Nanobody design against a BolA family transcriptional regulator

The target was a BolA family transcriptional regulator from Pseudomonadota: MTTGITAEALRARLAELLAPSQLEVIDESAAHAGHAGAAPGGGTHFRVRIASPRFAGLSPVARHRLVYDSLRDFLERGLHALAIETL

The starting nanobody, numbered sequentially along its chain, was: QVQLQESGGGLVQAGGSLKLSCTASGLTSNILDMGWFRQIARKKREFVASIQLSDGSTNYLDSVKGRFIISRDDAKNTLYLQMNSLKPEDTAVYYCAALRLEDDPPFLFEWKYWGQGTQVTVSS

Computed backbone of the complex, before any changes:
Amino acid sequence: MTTGITAEALRARLAELLAPSQLEVIDESAAHAGHAGAAPGGGTHFRVRIASPRFAGLSPVARHRLVYDSLRDFLERGLHALAIETL
Amino acid sequence: QVQLQESGGGLVQAGGSLKLSCTASGLTSNILDMGWFRQIARKKREFVASIQLSDGSTNYLDSVKGRFIISRDDAKNTLYLQMNSLKPEDTAVYYCAALRLEDDPPFLFEWKYWGQGTQVTVSS
Repeated sequence: MTTGITAEALRARLAELLAPSQLEVIDESAAHAGHAGAAPGGGTHFRVRIASPRFAGLSPVARHRLVYDSLRDFLERGLHALAIETL
Repeated sequence: QVQLQESGGGLVQAGGSLKLSCTASGLTSNILDMGWFRQIARKKREFVASIQLSDGSTNYLDSVKGRFIISRDDAKNTLYLQMNSLKPEDTAVYYCAALRLEDDPPFLFEWKYWGQGTQVTVSS
């Protein structure tokens, strides 16, 4: 049995850590099925669209890095690719 | 084309040390981080450590912090993982990986490039 990462889990983590004013998390794992890095049951490829007051004073790369780092423990559970759009 | 190759795995007793190496070729400016992952038997691959190529900032899995040290030698394009105070639970296949930033669309972070893995076995 393979336990995958879900968009709901990522959304909950980002809501808790970054207090976003806008947040969309999209599971794109099915679009990458059959490619290297894809896993049975999904949970490997996600898109995040996010606006947060925690971005104040951060460069664009720093904003995107902050979002990536907030999901660090999901790397342990197979998160492979993360597309991030700060709003 | 980015290629990564690990070495330095082996059998070691608990409490011992090993140093893993990863030689890299074909690195491009859009490779932002390098890191180590591990696959413990019957579990999903997990993050171990990473280093940002731009400034040397490191990040570690909590259970290895203080025991494992990631570093690199820019002149040799080689990434290292010094593993100290090894425990049986550290037994795994260790993979070197490179994080790519895709310029189109902007800010896609992907662990795109992987080595073949090197086995580390820690006996009790």

All structures here were computed rather than measured, so every effect on binding should be read as a prediction.

Step 1 made P106A/W111P in the binder's CDR3. Pro106 only grazed target Ile84, while Trp111 hydrogen-bonded to target Tyr68 and, through its backbone, to His80. Predicted affinity fell below that of the starting design, and no reliable binding pose emerged. Proline lacks both the indole ring and a backbone NH, so it plausibly disrupted those bonds, although the two changes were not separated.

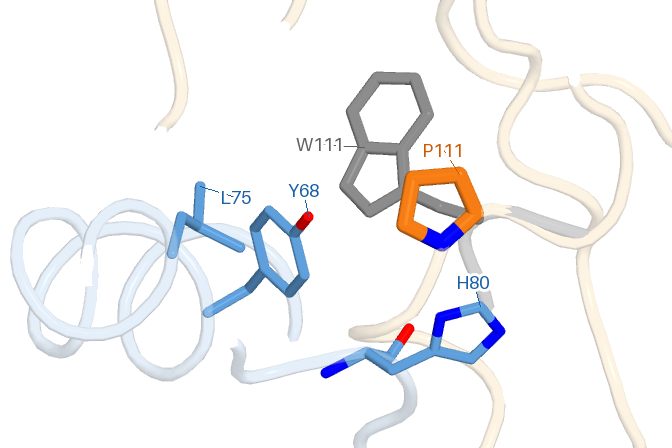
W111P is overlaid on the earlier pose near target Tyr68, Leu75 and His80, with the old side chain gray, the new one orange and target residues blue. Throughout, dashed lines are the polar contacts of just the one model drawn; the text follows the consensus of the predictions, so the two can differ.

Step 2 applied D33W/W111Q to the starting design. Asp33 in CDR1 formed a salt bridge with target Arg65, and Trp111 bonded to target Tyr68 and His80. The variant was less likely to bind, by the model, and could not be placed with confidence. Trading a charge pair for bulk, losing the indole, or both could have been responsible.

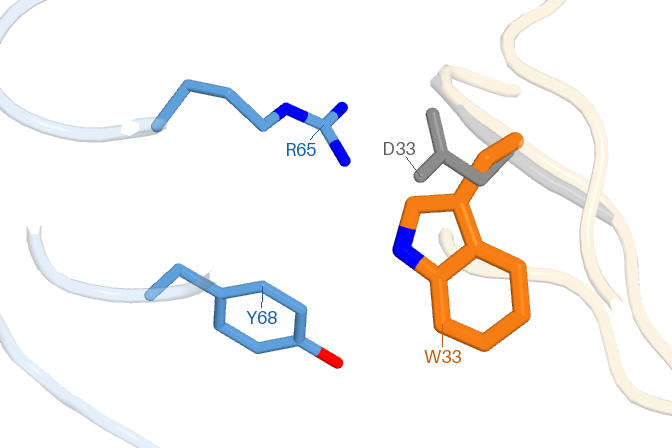
D33W is overlaid on the earlier pose beside target Arg65 and Tyr68.

Step 3 tried N59Y/L108N/F109Y. Asn59 in CDR2 hydrogen-bonded to target Arg72, and Leu108 rested on target Ala83. Phe109 lay against target His64, Tyr68 and Ile84 while pairing its backbone with Leu82. The combination was predicted to weaken binding. Its pose was uncertain, but the added polar groups at 108 and 109 may have suited these largely nonpolar contacts poorly.

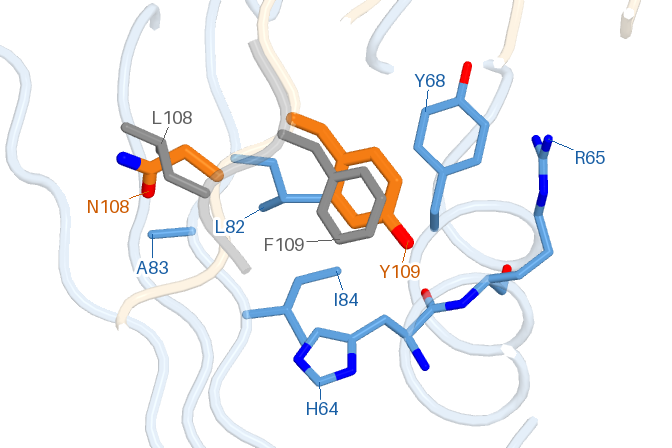
F109Y and L108N are shown with target His64, Tyr68, Ala83 and Ile84.

Step 4 introduced F107W/E110G. Phe107 touched target Val61 and His64 and made a backbone hydrogen bond with Ile84, while Glu110 leaned on target Ala81. Predicted affinity dropped, leaving no dependable pose. Tryptophan may have been too large, or glycine may have loosened the stretch of CDR3 that ran along the target's strand.

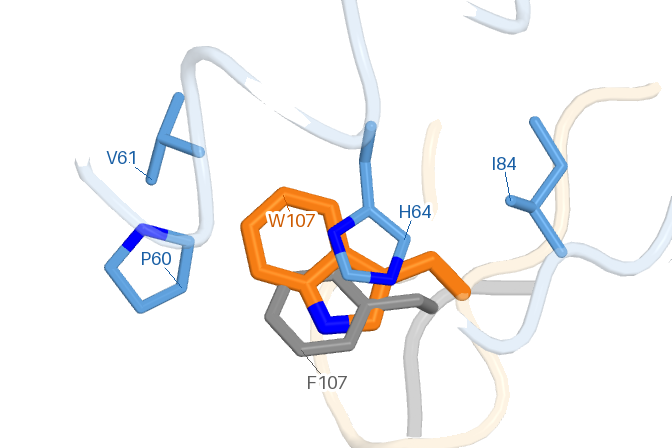
F107W is shown among target Pro60, Val61, His64 and Ile84.

Step 5 made P106I/F109G, replacing a proline that brushed target Ile84 and the ring that met target His64, Tyr68 and Ile84. These changes were expected to reduce affinity. The model found no convincing complex. Glycine would have emptied the space filled by Phe109, a likely cost, though a contribution from P106I could not be excluded.

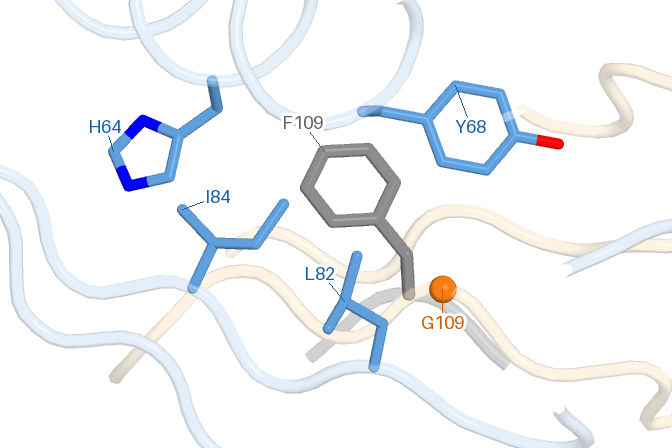
F109G is shown with target His64, Tyr68, Leu82 and Ile84.

Step 6 tested N59T/L108E, where Asn59 had bonded to target Arg72 and Leu108 had covered target Ala83. The model judged this variant less likely to bind and left its placement unresolved. A carboxylate would be a poor partner for alanine's methyl group, and threonine might not have reached the arginine.

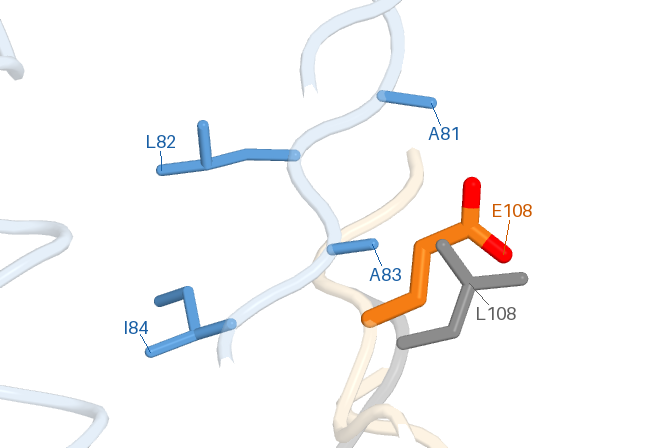
L108E is shown beside target Ala81, Leu82, Ala83 and Ile84.

Step 7 changed two phenylalanines with F107H/F109L. Phe107 contacted target Val61 and His64, Phe109 contacted target His64, Tyr68 and Ile84, and both made backbone bonds to the target's strand. Predicted affinity stayed about the same, so the starting design remained the running best. His107 kept only the His64 contact, while Leu109 kept Tyr68, Ile84 and the backbone bond to Leu82. Binder Pro106 took over the backbone bond to Ile84 and touched target Ala83, and binder Leu101 reached His64. The loop apparently compensated by redistributing its contacts.

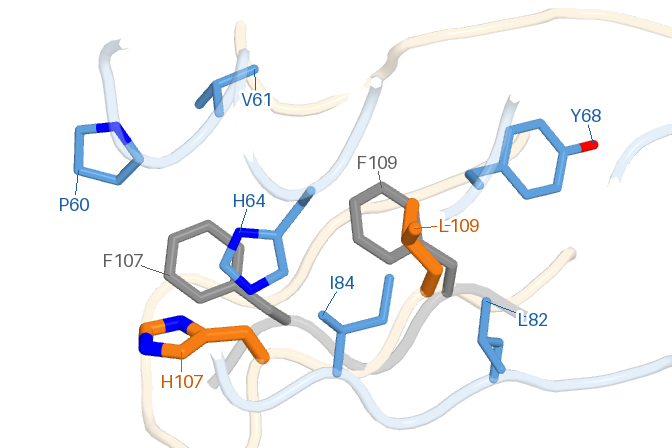
F109L and F107H are shown with target Val61, His64, Tyr68, Leu82 and Ile84.

Step 8 made the single change L99F in CDR3, where leucine sat against target Tyr68. It was predicted to weaken binding. With no trustworthy pose to inspect, the simplest inference was that a rigid aromatic ring did not fit the space beside that tyrosine.

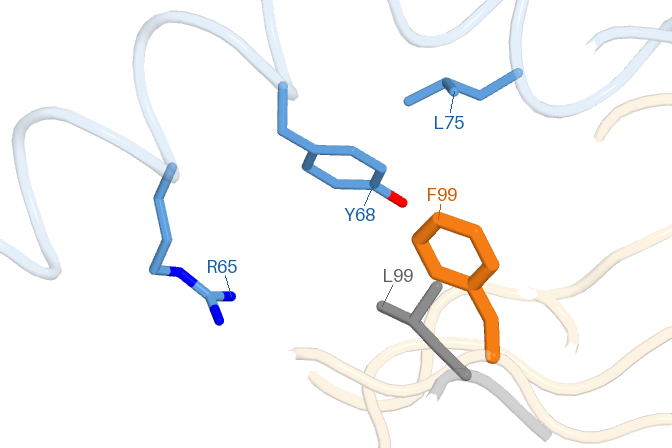
L99F is shown near target Arg65, Tyr68 and Leu75.

Step 9 tried D103L at a CDR3 aspartate that had no persistent contact with the target. Predicted affinity rose, and this variant became the running best. Leu103 made no lasting contact either, although binder Pro106 now rested on target Ala83. The contacts did not clearly explain the gain; removing the charge may have altered how the loop settled.

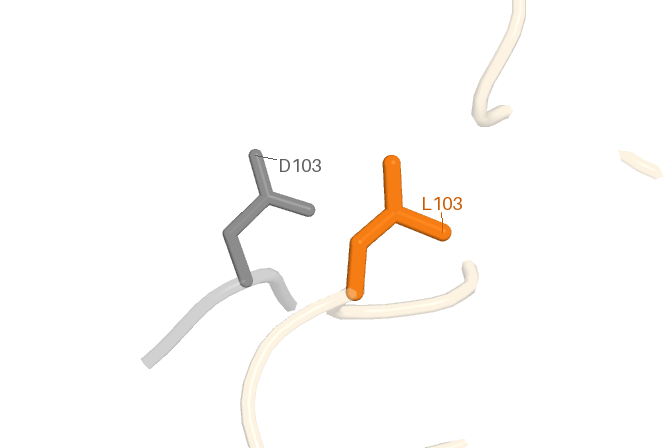
D103L is shown with no target residue close enough to draw.

Step 10 added L99I/F107Y/K112R. Leu99 touched target Tyr68, Phe107 met target His64 and bonded to the Ile84 backbone, and Lys112 had no stable partner on the target. The set was expected to enhance affinity and was carried forward. Ile99 and Tyr107 kept their predecessors' contacts, and Arg112 stayed unengaged. Elsewhere, binder Leu32 and Asp33 closed in on Tyr68, with Asp33 forming a hydrogen bond to it. Binder Asp33 and Gln52 let go of target Arg65, and Pro106 lost a contact with target Glu85. Better enclosure of Tyr68 may have outweighed those losses, but no single change could be credited.

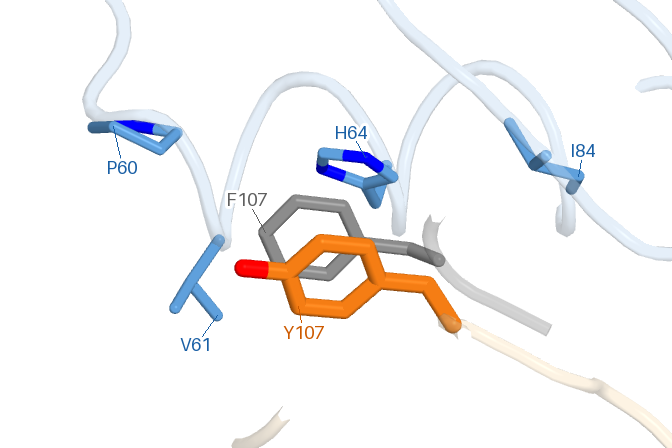
F107Y is shown among target Pro60, Val61, His64 and Ile84.

Step 11 made L32I in CDR1, where leucine lay against target Arg65 and Tyr68. Predicted affinity fell sharply. Ile32 touched the same two residues, while binder Asn59 gained a contact with target Glu76 and Trp111 lost one with target Leu75. These small shifts did not readily explain so large an effect, though branching closer to the backbone may have disturbed the binder's seating.

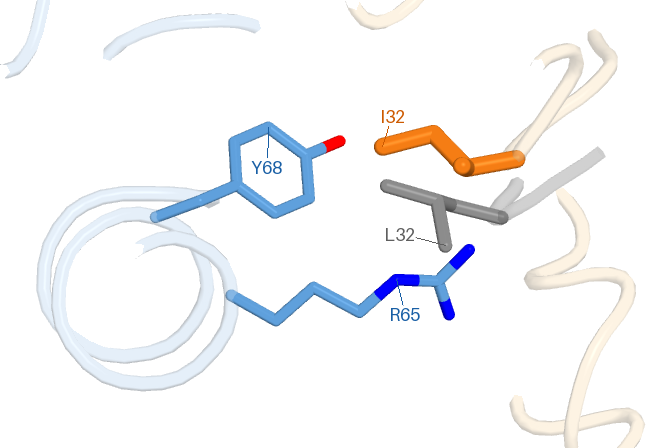
L32I is shown against target Arg65 and Tyr68.

Step 12 tested Q52T in CDR2. In the running best, Gln52 lay along target Arg72 and hydrogen-bonded to it. The variant was much less likely to bind, by the model. Thr52 only skimmed the arginine, suggesting that it was polar enough but too short to keep the bond.

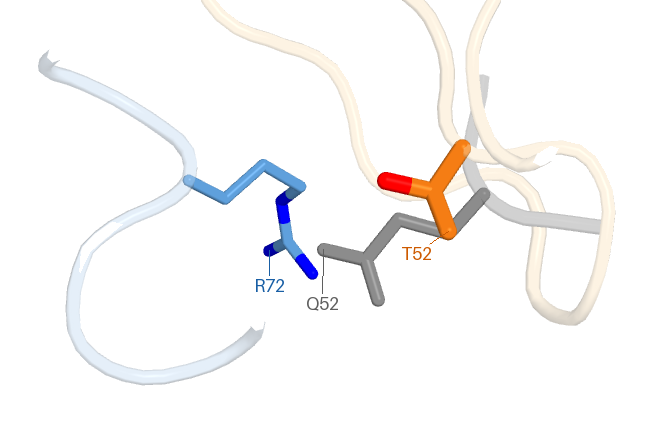
Q52T is shown next to target Arg72.

Step 13 combined L32F/I99L/W111Y. Leu32 contacted target Arg65 and Tyr68, and Ile99 also touched Tyr68. Trp111 by now rested on target Leu75 and hydrogen-bonded to its backbone. The changes were predicted to weaken binding greatly, and no credible pose remained. Leucine had been accommodated at 99 earlier, so suspicion fell more on the extra bulk at 32 or the loss of the indole at 111.

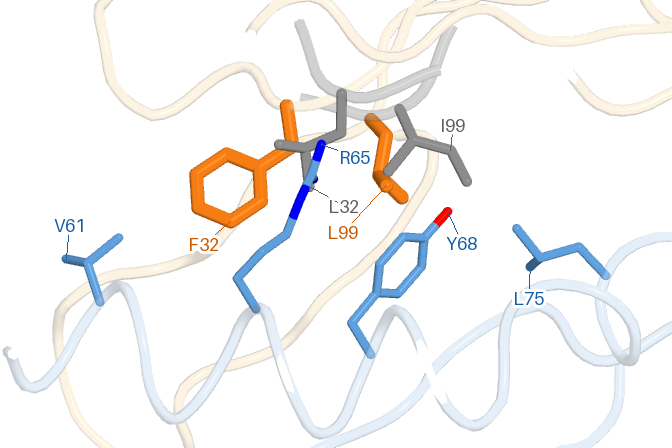
L32F and I99L are shown with target Val61, Arg65, Tyr68 and Leu75.

Step 14 introduced S54R/E110M. Ser54 in CDR2 hydrogen-bonded to target Arg65, and Glu110 touched target Ala81. The pair was predicted to strengthen binding and joined the running best. Arg54 formed a salt bridge with target Asp69 and lay against Arg65, despite their like charges. Met110 covered target His80 as well as Ala81. The new charge pair, the broader nonpolar contact, or both probably outweighed the repulsion.

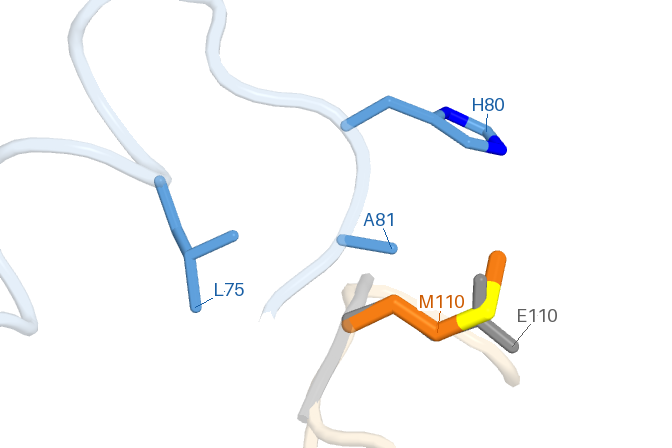
E110M is shown with target Leu75, His80 and Ala81.

Step 15 made I99F, replacing the isoleucine that abutted target Tyr68. Predicted affinity fell steeply, and the binder could not be placed reliably. Together with step 8, this suggested that the site had room for a branched aliphatic side chain but not a phenyl ring.

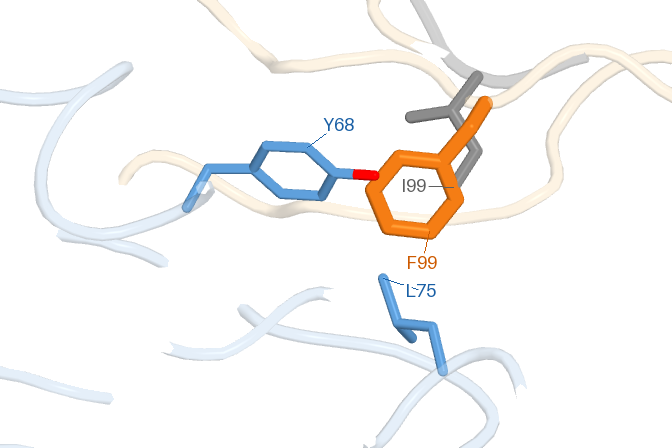
I99F is overlaid on the earlier pose near target Tyr68 and Leu75.

Step 16 tried R54L/L108G. Arg54 paired with target Asp69 and touched Arg65, while Leu108 spanned target Ala81 and Ala83. This was expected to reduce affinity substantially, and the model settled on no clear pose. Leucine could not form the salt bridge and glycine could not cover the alanines, so either loss may have mattered.

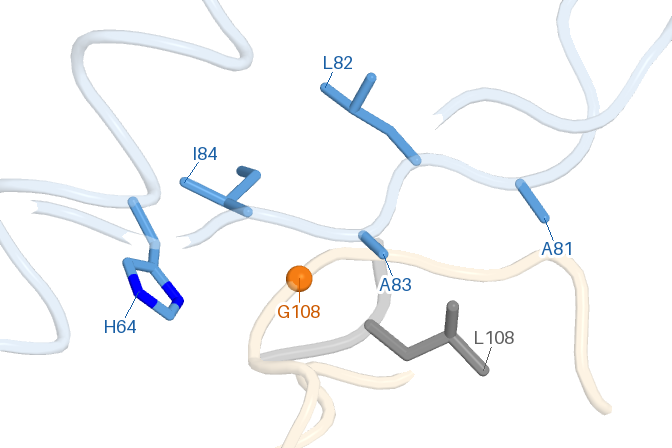
L108G is shown with target His64, Ala81, Leu82, Ala83 and Ile84.

Step 17 tested W111L alone, at the tryptophan that leaned on target Leu75 and bonded to its backbone. The model rated the variant far less likely to bind and gave no firm pose. Hydrophobicity alone seemed insufficient, since leucine lacks both the broad face and the NH donor of an indole.

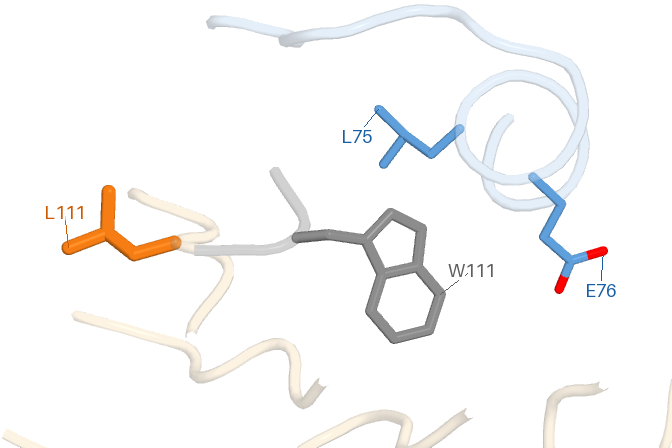
W111L is overlaid on the earlier pose beside target Leu75 and Glu76.

The best design overall came from step 14 and carried S54R/L99I/D103L/F107Y/E110M/K112R. Its predicted affinity was far above that of the start, and its interface was modeled with confidence. Its sequence was: QVQLQESGGGLVQAGGSLKLSCTASGLTSNILDMGWFRQIARKKREFVASIQLRDGSTNYLDSVKGRFIISRDDAKNTLYLQMNSLKPEDTAVYYCAAIRLELDPPYLFMWRYWGQGTQVTVSS

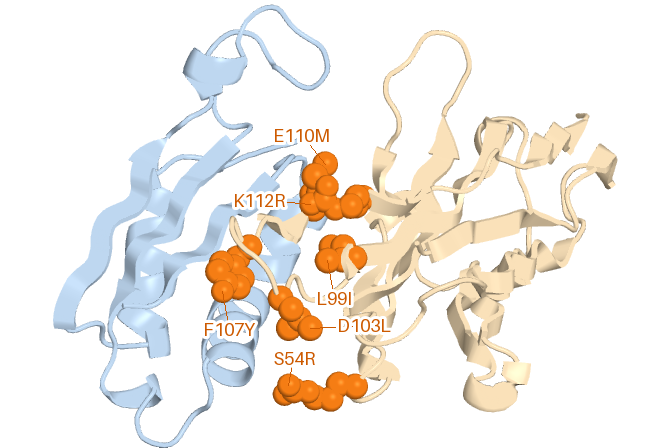
The whole final complex is shown with the target pale blue, the binder pale orange and the side chains that differ from the start as orange spheres.

The predictions favored a binder whose CDR3 ran along the target's strand, with backbone hydrogen bonds from binder positions 107 and 109 to target Ile84 and Leu82. The preferred loop placed Tyr107 against target His64, Leu108 over target Ala81 and Ala83, Phe109 against target Tyr68 and Ile84, and Met110 over target His80 and Ala81. Leucine at 109 was tolerated alongside histidine at 107. Leucine was also favored over aspartate at 103, and in the final model it joined Leu101 against target Val61.

On the target's helical surface, the predictions favored surrounding Tyr68 with binder Leu32, a hydrogen-bonding Asp33 and an aliphatic residue at 99, with tryptophan at 111 to engage target Leu75. The charged residues nearby were matched by polar partners with enough reach: binder Gln52 and Asp33 for target Arg72, Arg54 for target Asp69, and Ser50 and Asn59 for target Glu76, which also touched framework Phe47.

The clearest things to avoid, each predicted to weaken binding on its own, were phenylalanine at binder position 99, isoleucine at 32, threonine at 52 and leucine at 111. Every other replacement of Trp111, glycine at 108, 109 or 110, and polar residues at 108 were also disfavored, though these were seen only in combination with other changes.